User: The target is a Sphingomonas surface-adhesin protein E-like domain-containing protein.

Target sequence: MLMVAQDDNPWRKVATADTGAIWSVRANDLANEGEMNPVFWATADYSADRTVRVRSSKRRFAIDCAAATYQVLANIDYDPQGNVVDSTNEAANRYRHRPIAPETIGEELAKAACPTGKYGG

Starting nanobody, numbered sequentially: QVQLVESGGGLVQPGGSLRLSCAASGFTIISRIMGWFRQDPGKEREFVAALTKSGGRTAYADSVKGRFTISRDNAKNTLYLQMNNPKPEDTAVYYCARYQEGFDYEPISDYGYWGQGTQVTVSS

A model of the two together, with the target as the first chain:
């Protein structure tokens, strides 16, 4: 009997941006549902977004759920062939916690990452 | 095709008022977060104001809070910036912009469509 490997840490779709970009989060990064300061990976699929020349991105976020702030810890952009075309590491930016603006894709990601009812409070 | 066309710029006296307009075509303005930016020669564009899709929330740069008001007319598909009590420091080219995606209204890189700009000059 063939054993089929299972993906232990799937990407879970969270939102579609107004431009058509599809955002997903790495499910196991959010396994602690009580975490008020989650750190997680997200992906964006830009295949439906004609305004962005990269094909996809993988980004690592830190969210402060009580303060409704975010920090980008890493960003990796890929072209349509899967080559990395930009890569940043924001480890030195601990002082760059910024407010999450209403009605943005960032707000949708934060609400998905924070414990139910605890975003902004 | 998306187009943004600013108008209403010109010369204004300190303490006066001026209203900038941004006529949008190719999309319904209520479906997008919209912003105003401005630029001095030789500097990066800087954030002035943003209006949410619902129209219920606004954001302003500290330098213009209490003096400038962002608004829109949904029937005319037009965004406005009312500039009250302008100061010489407000002299700049003003740009209308449509938000693309991000976490914050202020980063220039999060806006995907821009108008041509309209010059505002506040006399000294």
């Amino acid at each position: 009997m063939l054993m089929v490997a299972q993906d232990d840490n799937p990407w879970r779709k969270v939102a579609t941006a107004d431009t058509g970009a599809i955002w997903s989060v790495r499910a196991n990064d959010l396994a602690n549902e009580g975490e008020m300061n989650p750190v997680f990976w997200a992906t964006a699929d830009y295949s439906a977004d004609r305004t962005v020349r990269v094909r996809s991105s993988k980004r690592r976020f830190a969210i402060d759920c009580a303060a409704a702030t975010y920090q980008v810890l890493a960003n990796i952009d890929y072209d349509p062939q899967g080559n990395v075309v930009d890569s940043t590491n924001e480890a030195a930016n601990r002082y760059r916690h910024r407010p999450i603006a209403p009605e943005t894709i960032g707000e949708e990601l934060a609400k998905a990452a924070c414990p139910t009812g605890k975003y902004g409070g | 095709q998306v187009q943004l066309v600013e108008s209403g710029g010109g010369l204004v006296q300190p303490g006066g008022s001026l209203r900038l307009s941004c006529a949008a075509s190719g999309f319904t303005i209520i479906s997008r977060i919209m912003g105003w930016f401005r630029q001095d020669p030789g500097k990066e564009r800087e954030f002035v104001a943003a209006l949410t899709k619902s129209g219920g929330r606004t954001a302003y740069a500290d330098s213009v809070k209490g003096r400038f008001t962002i608004s829109r007319d949904n029937a005319k598909n037009t965004l406005y910036l009312q500039m009250n009590n302008p100061k010489p420091e407000d002299t700049a080219v003003y740009y209308c912009a449509r938000y693309q995606e991000g976490f914050d209204y202020e980063p220039i890189s999060d806006y995907g469509y821009w108008g041509q700009g309209t010059q505002v000059t506040v006399s000294s």

Advisor: The structures and binding effects here are computed rather than measured, so they may be mistaken.

User: The first step is Arg57Trp, Gly102Thr and Tyr113Gln. In the binder, CDR2's Arg57 rests on target Pro102, while in CDR3, Gly102 hydrogen-bonds backbone to backbone with target Gly106 and Tyr113 grazes target Thr51. How does the variant bind?

Advisor: Far more weakly than the start, by prediction, with no reliable pose. Threonine may crowd the close backbone approach that glycine allows, though any of the three could be responsible.

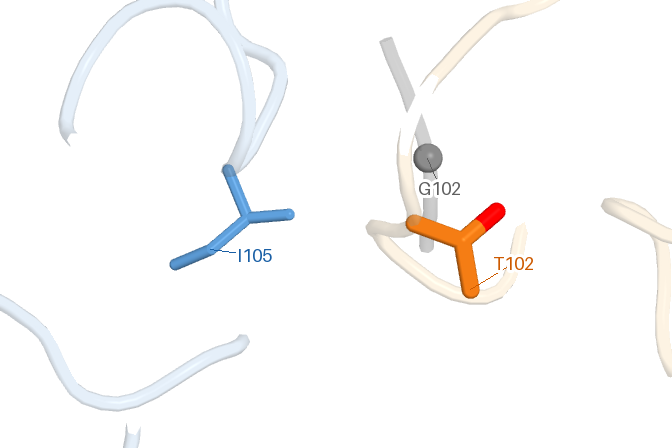
Gly102Thr near target Ile105, overlaid on the starting pose, with the old side chain gray, the new orange and target residues blue. Only one of the repeated predictions is pictured each time, with dashes for its possible hydrogen bonds; only those that persist from model to model count as bonds in the text.

User: Would Thr52Ile, Ser54Asn and Asp104Ala destabilise the complex? The two CDR2 residues contact target Glu103, Ser54 through hydrogen bonds, and CDR3's Asp104 salt-bridges target Arg98.

Advisor: No, predicted stability stays about the same, and the working design is unchanged. Ile52 and Asn54 only brush target Glu103, while Ala104 lies against target Tyr70. The salt bridge seems dispensable, perhaps offset by new contacts.

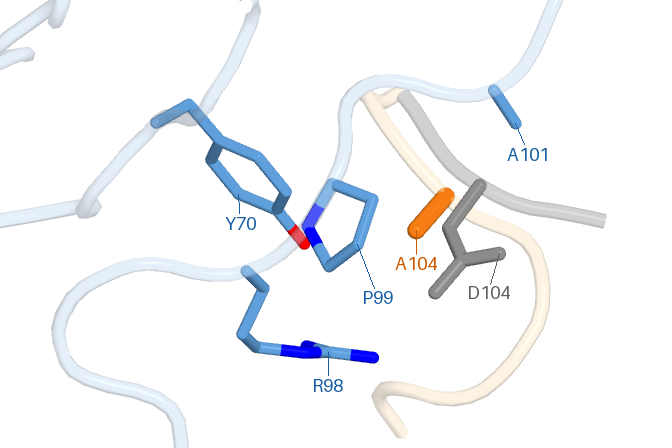
Asp104Ala beside target Tyr70 and Arg98.

User: Are Ser54Tyr, Phe103His and Pro107Leu a gain or a loss? Ser54 bonds to target Glu103. In CDR3, Phe103 nestles among target Phe61, Tyr70, Ile100, Gly106 and Leu109, and Pro107 has no lasting contact.

Advisor: Seemingly a large loss, with no dependable docking. Polar histidine probably suits that hydrophobic pocket poorly, although the other mutations may contribute.

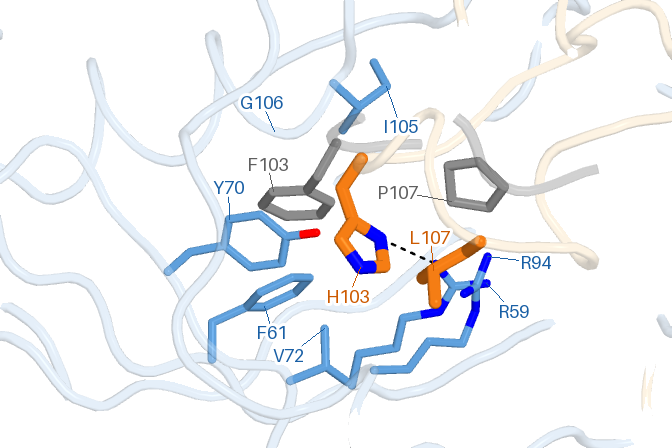
Phe103His and Pro107Leu, with target Arg59, Phe61, Tyr70 and Val72.

User: Could Tyr99Lys with Gly102Phe give a tighter hold? CDR3's Tyr99 leans on target Thr104, and Gly102 makes its backbone bond to target Gly106.

Advisor: No, the predicted hold is much looser, and the placement uncertain. Lysine lacks tyrosine's flat packing face, and phenylalanine may not fit where glycine sits. Either could explain it.

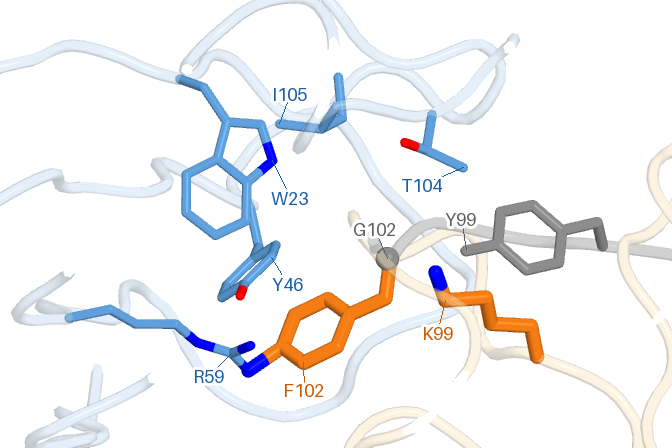
Gly102Phe and Tyr99Lys near target Trp23, Tyr46, Thr104 and Ile105.

User: Would Ile33Val, Tyr99Arg and Tyr105Arg make the binder better? CDR1's Ile33 touches target Glu103, and Tyr99 target Thr104. CDR3's Tyr105 covers target Ala101, Pro102 and Thr104, hydrogen-bonding to the proline's backbone.

Advisor: Probably not; it looks far worse, without a credible pose. Two flexible, charged side chains plausibly replace the rings poorly against this uncharged stretch of target loop.

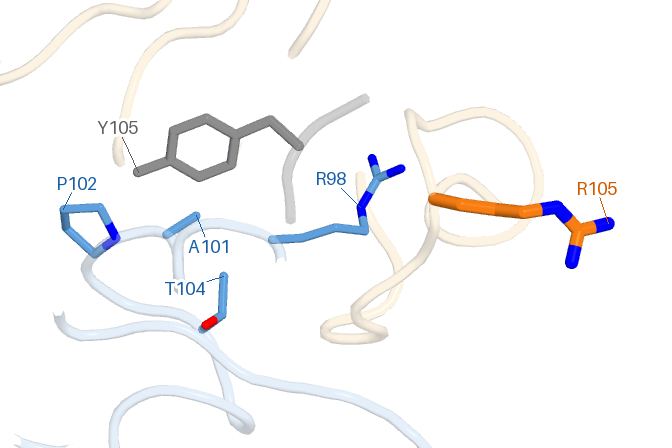
Tyr105Arg overlaid on the starting pose, near target Ala101, Pro102 and Thr104.

User: How does Ser31Asn with Lys53Asn compare? CDR1's Ser31 skims target Asp18, while CDR2's Lys53 salt-bridges it and also contacts target Glu103.

Advisor: It is predicted to bind much more weakly, and no clear pose emerges. Losing a positive charge between two target acids is the likelier cause, but the mutations are not separated.

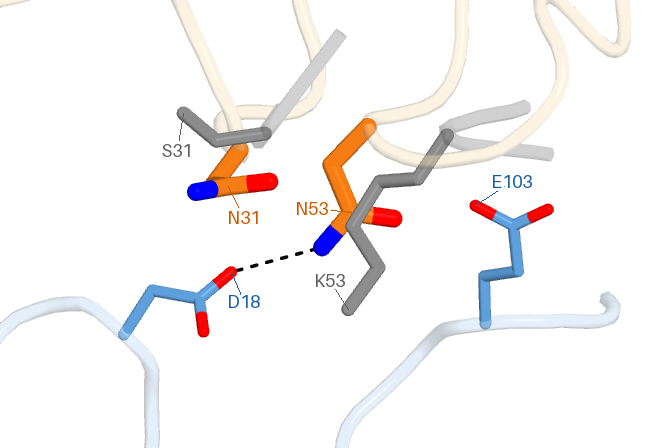
Lys53Asn and Ser31Asn with target Asp18 and Glu103.

User: Would Thr52Met, Tyr99Asn and Asp104Glu destabilise the complex? The original residues meet target Glu103, Thr104 and Arg98, respectively.

Advisor: Yes, it is likely destabilised severely, leaving no trustworthy contacts. Glutamate keeps the charge, so suspicion falls more on the missing ring or the longer methionine.

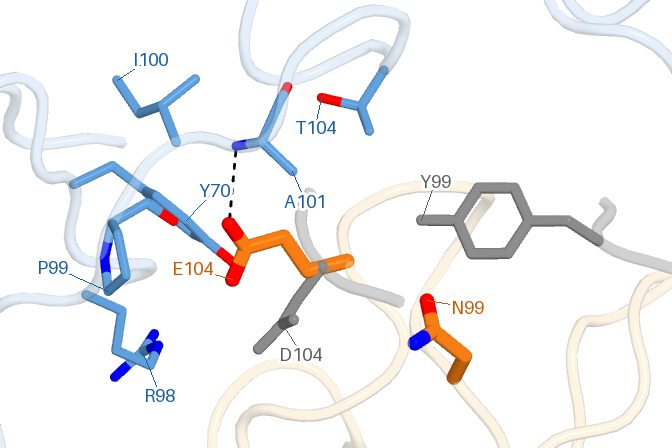
Asp104Glu and Tyr99Asn near target Tyr70, Arg98 and Thr104.

User: Is Tyr99Ile with Glu101Asp a gain or a loss? Tyr99 rests on target Thr104, and CDR3's Glu101 lies against target Trp23 and Tyr46, hydrogen-bonding to both.

Advisor: A heavy predicted loss, with the binding mode unresolved. Aspartate is one carbon shorter and may not reach both partners, but the tyrosine is also gone.

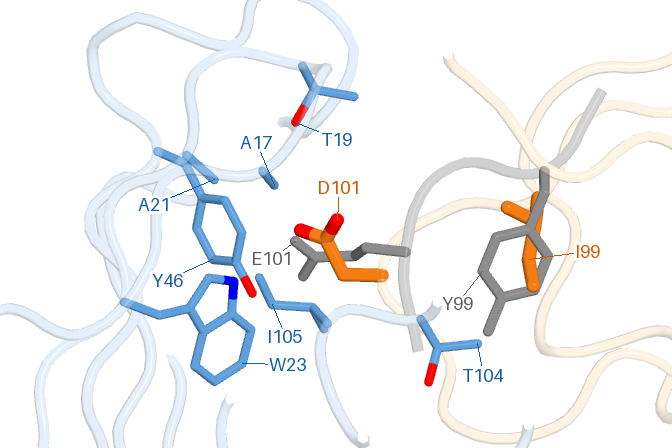
Glu101Asp and Tyr99Ile with target Trp23, Tyr46 and Thr104.

User: Could Ser31Leu, Tyr99Val and Tyr105Trp tighten the hold? Ser31 is just within reach of target Asp18, and both tyrosines press on the target loop around Thr104.

Advisor: No, a far looser hold is expected, with no settled pose. Valine offers less packing surface and tryptophan lacks the hydrogen-bonding hydroxyl, but this step cannot apportion the blame.

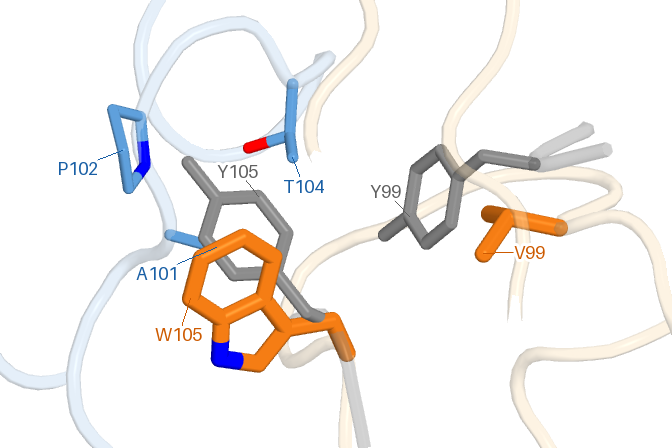
Tyr105Trp and Tyr99Val beside target Ala101, Pro102 and Thr104.

User: Would Thr52Arg, Gln100His and Asp104His improve the binder? Thr52 touches target Glu103 and Asp104 pairs with target Arg98. CDR3's Gln100 contacts target Thr19 and hydrogen-bonds to target Asp49 and Thr51.

Advisor: Probably not; it looks much worse and has no convincing placement. Rigid histidine may miss glutamine's hydrogen bonds, or arginine may be too bulky at binder position 52.

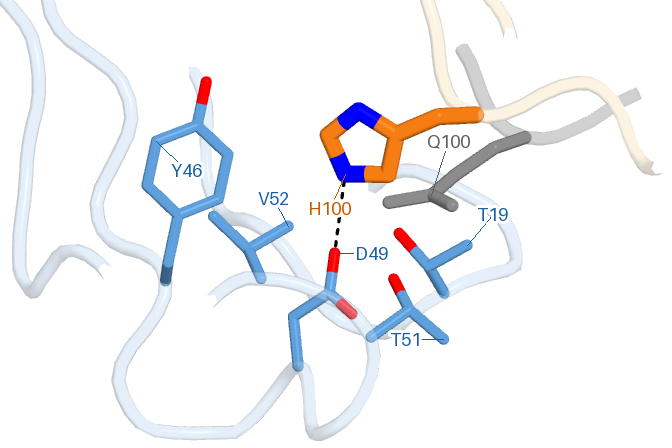
Gln100His near target Thr19, Asp49 and Thr51.

User: How does Tyr113Phe alone compare with the working design? The tyrosine only grazes target Thr51.

Advisor: Predicted binding is about equal, so the mutation is not kept. Phenylalanine sits more fully against target Thr51, and the hydroxyl apparently adds little at this edge.

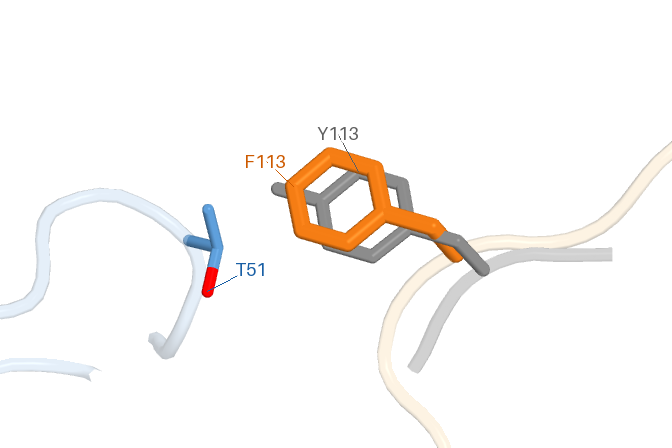
Tyr113Phe beside target Thr51.

User: Would Tyr99Val alone destabilise the complex? The tyrosine's one steady partner is target Thr104.

Advisor: Yes, sharply, in the prediction, and no reliable pose remains. This mutation could therefore account for the earlier triple containing it, and every variant lacking Tyr99 fares badly. One contact hardly explains so much, so the ring may also brace CDR3.

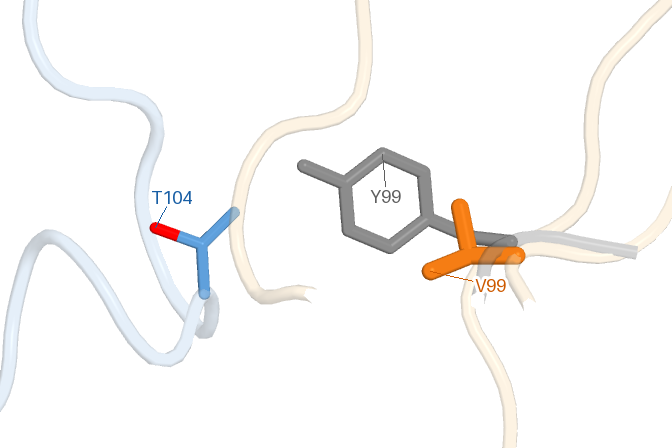
Tyr99Val overlaid on the starting pose, by target Thr104.

User: Are Thr52Ser, Asp104Ser and Asp110Tyr a gain or a loss? Thr52 touches target Glu103, Asp104 salt-bridges target Arg98, and CDR3's Asp110 has no regular partner.

Advisor: Seemingly a gain, and all three enter the working design. Ser104 and Tyr110 both hydrogen-bond to target Tyr70, while Ser52 only brushes target Glu103. Binder Phe103 adds contacts with target Arg59 and Thr104. Hydroxyls around the pocket's tyrosine may help seat CDR3, though no single mutation can be credited.

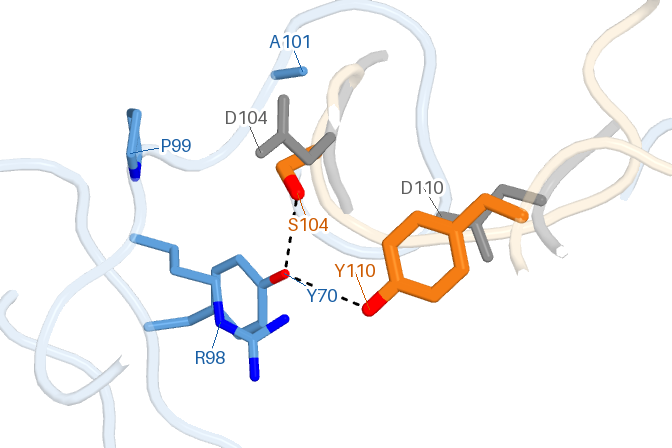
Asp104Ser and Asp110Tyr with target Tyr70 and Arg98.

User: Could Gly56Arg in CDR2 and Ser109Glu in CDR3 give a tighter hold? Neither original residue contacts the target consistently.

Advisor: Yes, the modelled hold is tighter, and both are carried forward. Neither new side chain finds a steady partner, and binder Ile33 loses touch with target Glu103, so the contacts do not explain the gain.

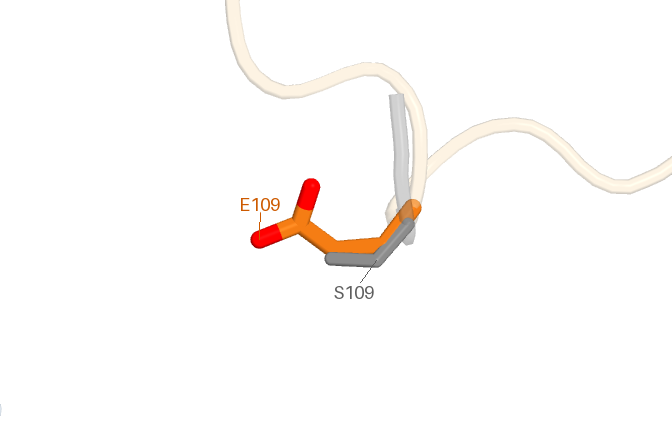
Ser109Glu, with no target residue close enough to draw.

User: Would Arg57Ser make the binder better? The arginine lies against target Pro102.

Advisor: Probably, yes, and it joins the working design. Serine still touches the proline, so this contact apparently needs neither length nor charge. A small residue may be easier to accommodate beside binder Arg56.

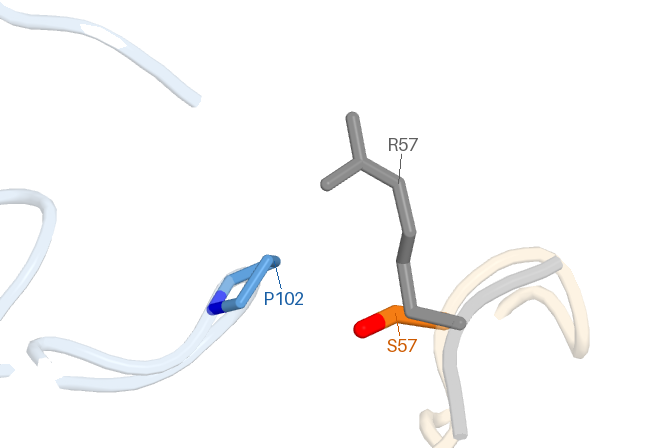
Arg57Ser next to target Pro102.

User: How does Lys53His with Ser54Lys compare? Lys53 salt-bridges target Asp18 and touches target Glu103, to which Ser54 hydrogen-bonds.

Advisor: It is predicted to bind far more weakly, so both are dropped. The new residues keep backbone bonds to target Glu103, but the salt bridge and serine's side-chain bond vanish, and binder Phe103 loses its added contacts. Binder Arg56 gains a salt bridge to target Glu107, evidently without compensating. As with Lys53Asn, losing the bridge to target Asp18 is a plausible cause.

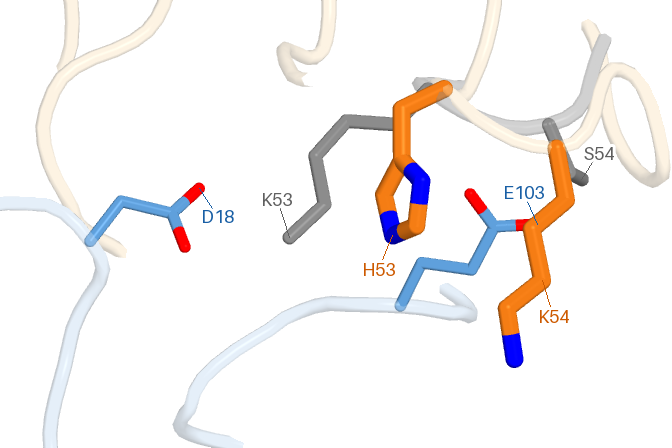
Lys53His and Ser54Lys with target Asp18 and Glu103.

User: Which design is best overall, and what does this target want?

Advisor: The best carries Thr52Ser, Gly56Arg, Arg57Ser, Asp104Ser, Ser109Glu and Asp110Tyr, and is predicted to bind far better than the start.

Final sequence: QVQLVESGGGLVQPGGSLRLSCAASGFTIISRIMGWFRQDPGKEREFVAALSKSGRSTAYADSVKGRFTISRDNAKNTLYLQMNNPKPEDTAVYYCARYQEGFSYEPIEYYGYWGQGTQVTVSS

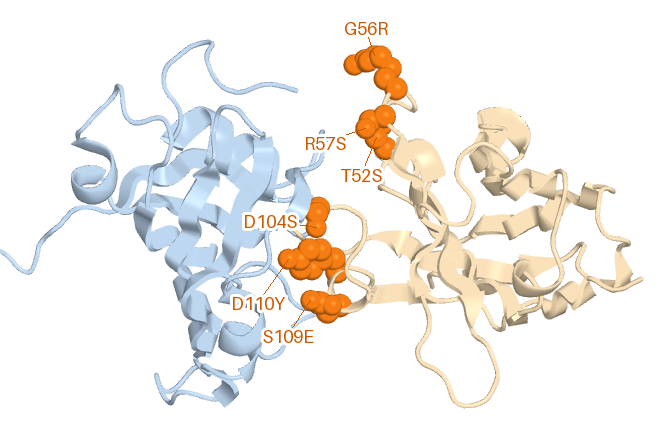
The final complex, with the target pale blue, the binder pale orange and side chains that differ from the start as orange spheres.

The predictions favor a CDR3 that fills the pocket of target Phe61, Tyr70, Val72 and Leu109 with Phe103, next to a compact Gly102. They favor the binder's Tyr99 and Tyr105 rings on the target loop from Ala101 to Thr104, Glu101 reaching target Trp23 and Tyr46, and Gln100 bonding to target Thr51. Hydroxyls at binder positions 104 and 110 suit target Tyr70, and a salt bridge to target Arg98 appears unnecessary.

In CDR2, they favor Lys53 paired with target Asp18, and small serines at 52, 54 and 57 along target Pro102 and Glu103.

The clearest thing to avoid is losing the binder's Tyr99 ring. Bulk at binder position 102, a polar residue at 103, a shorter acid at 101 and replacing Lys53 or Tyr105 also look risky, although each appears only alongside other mutations.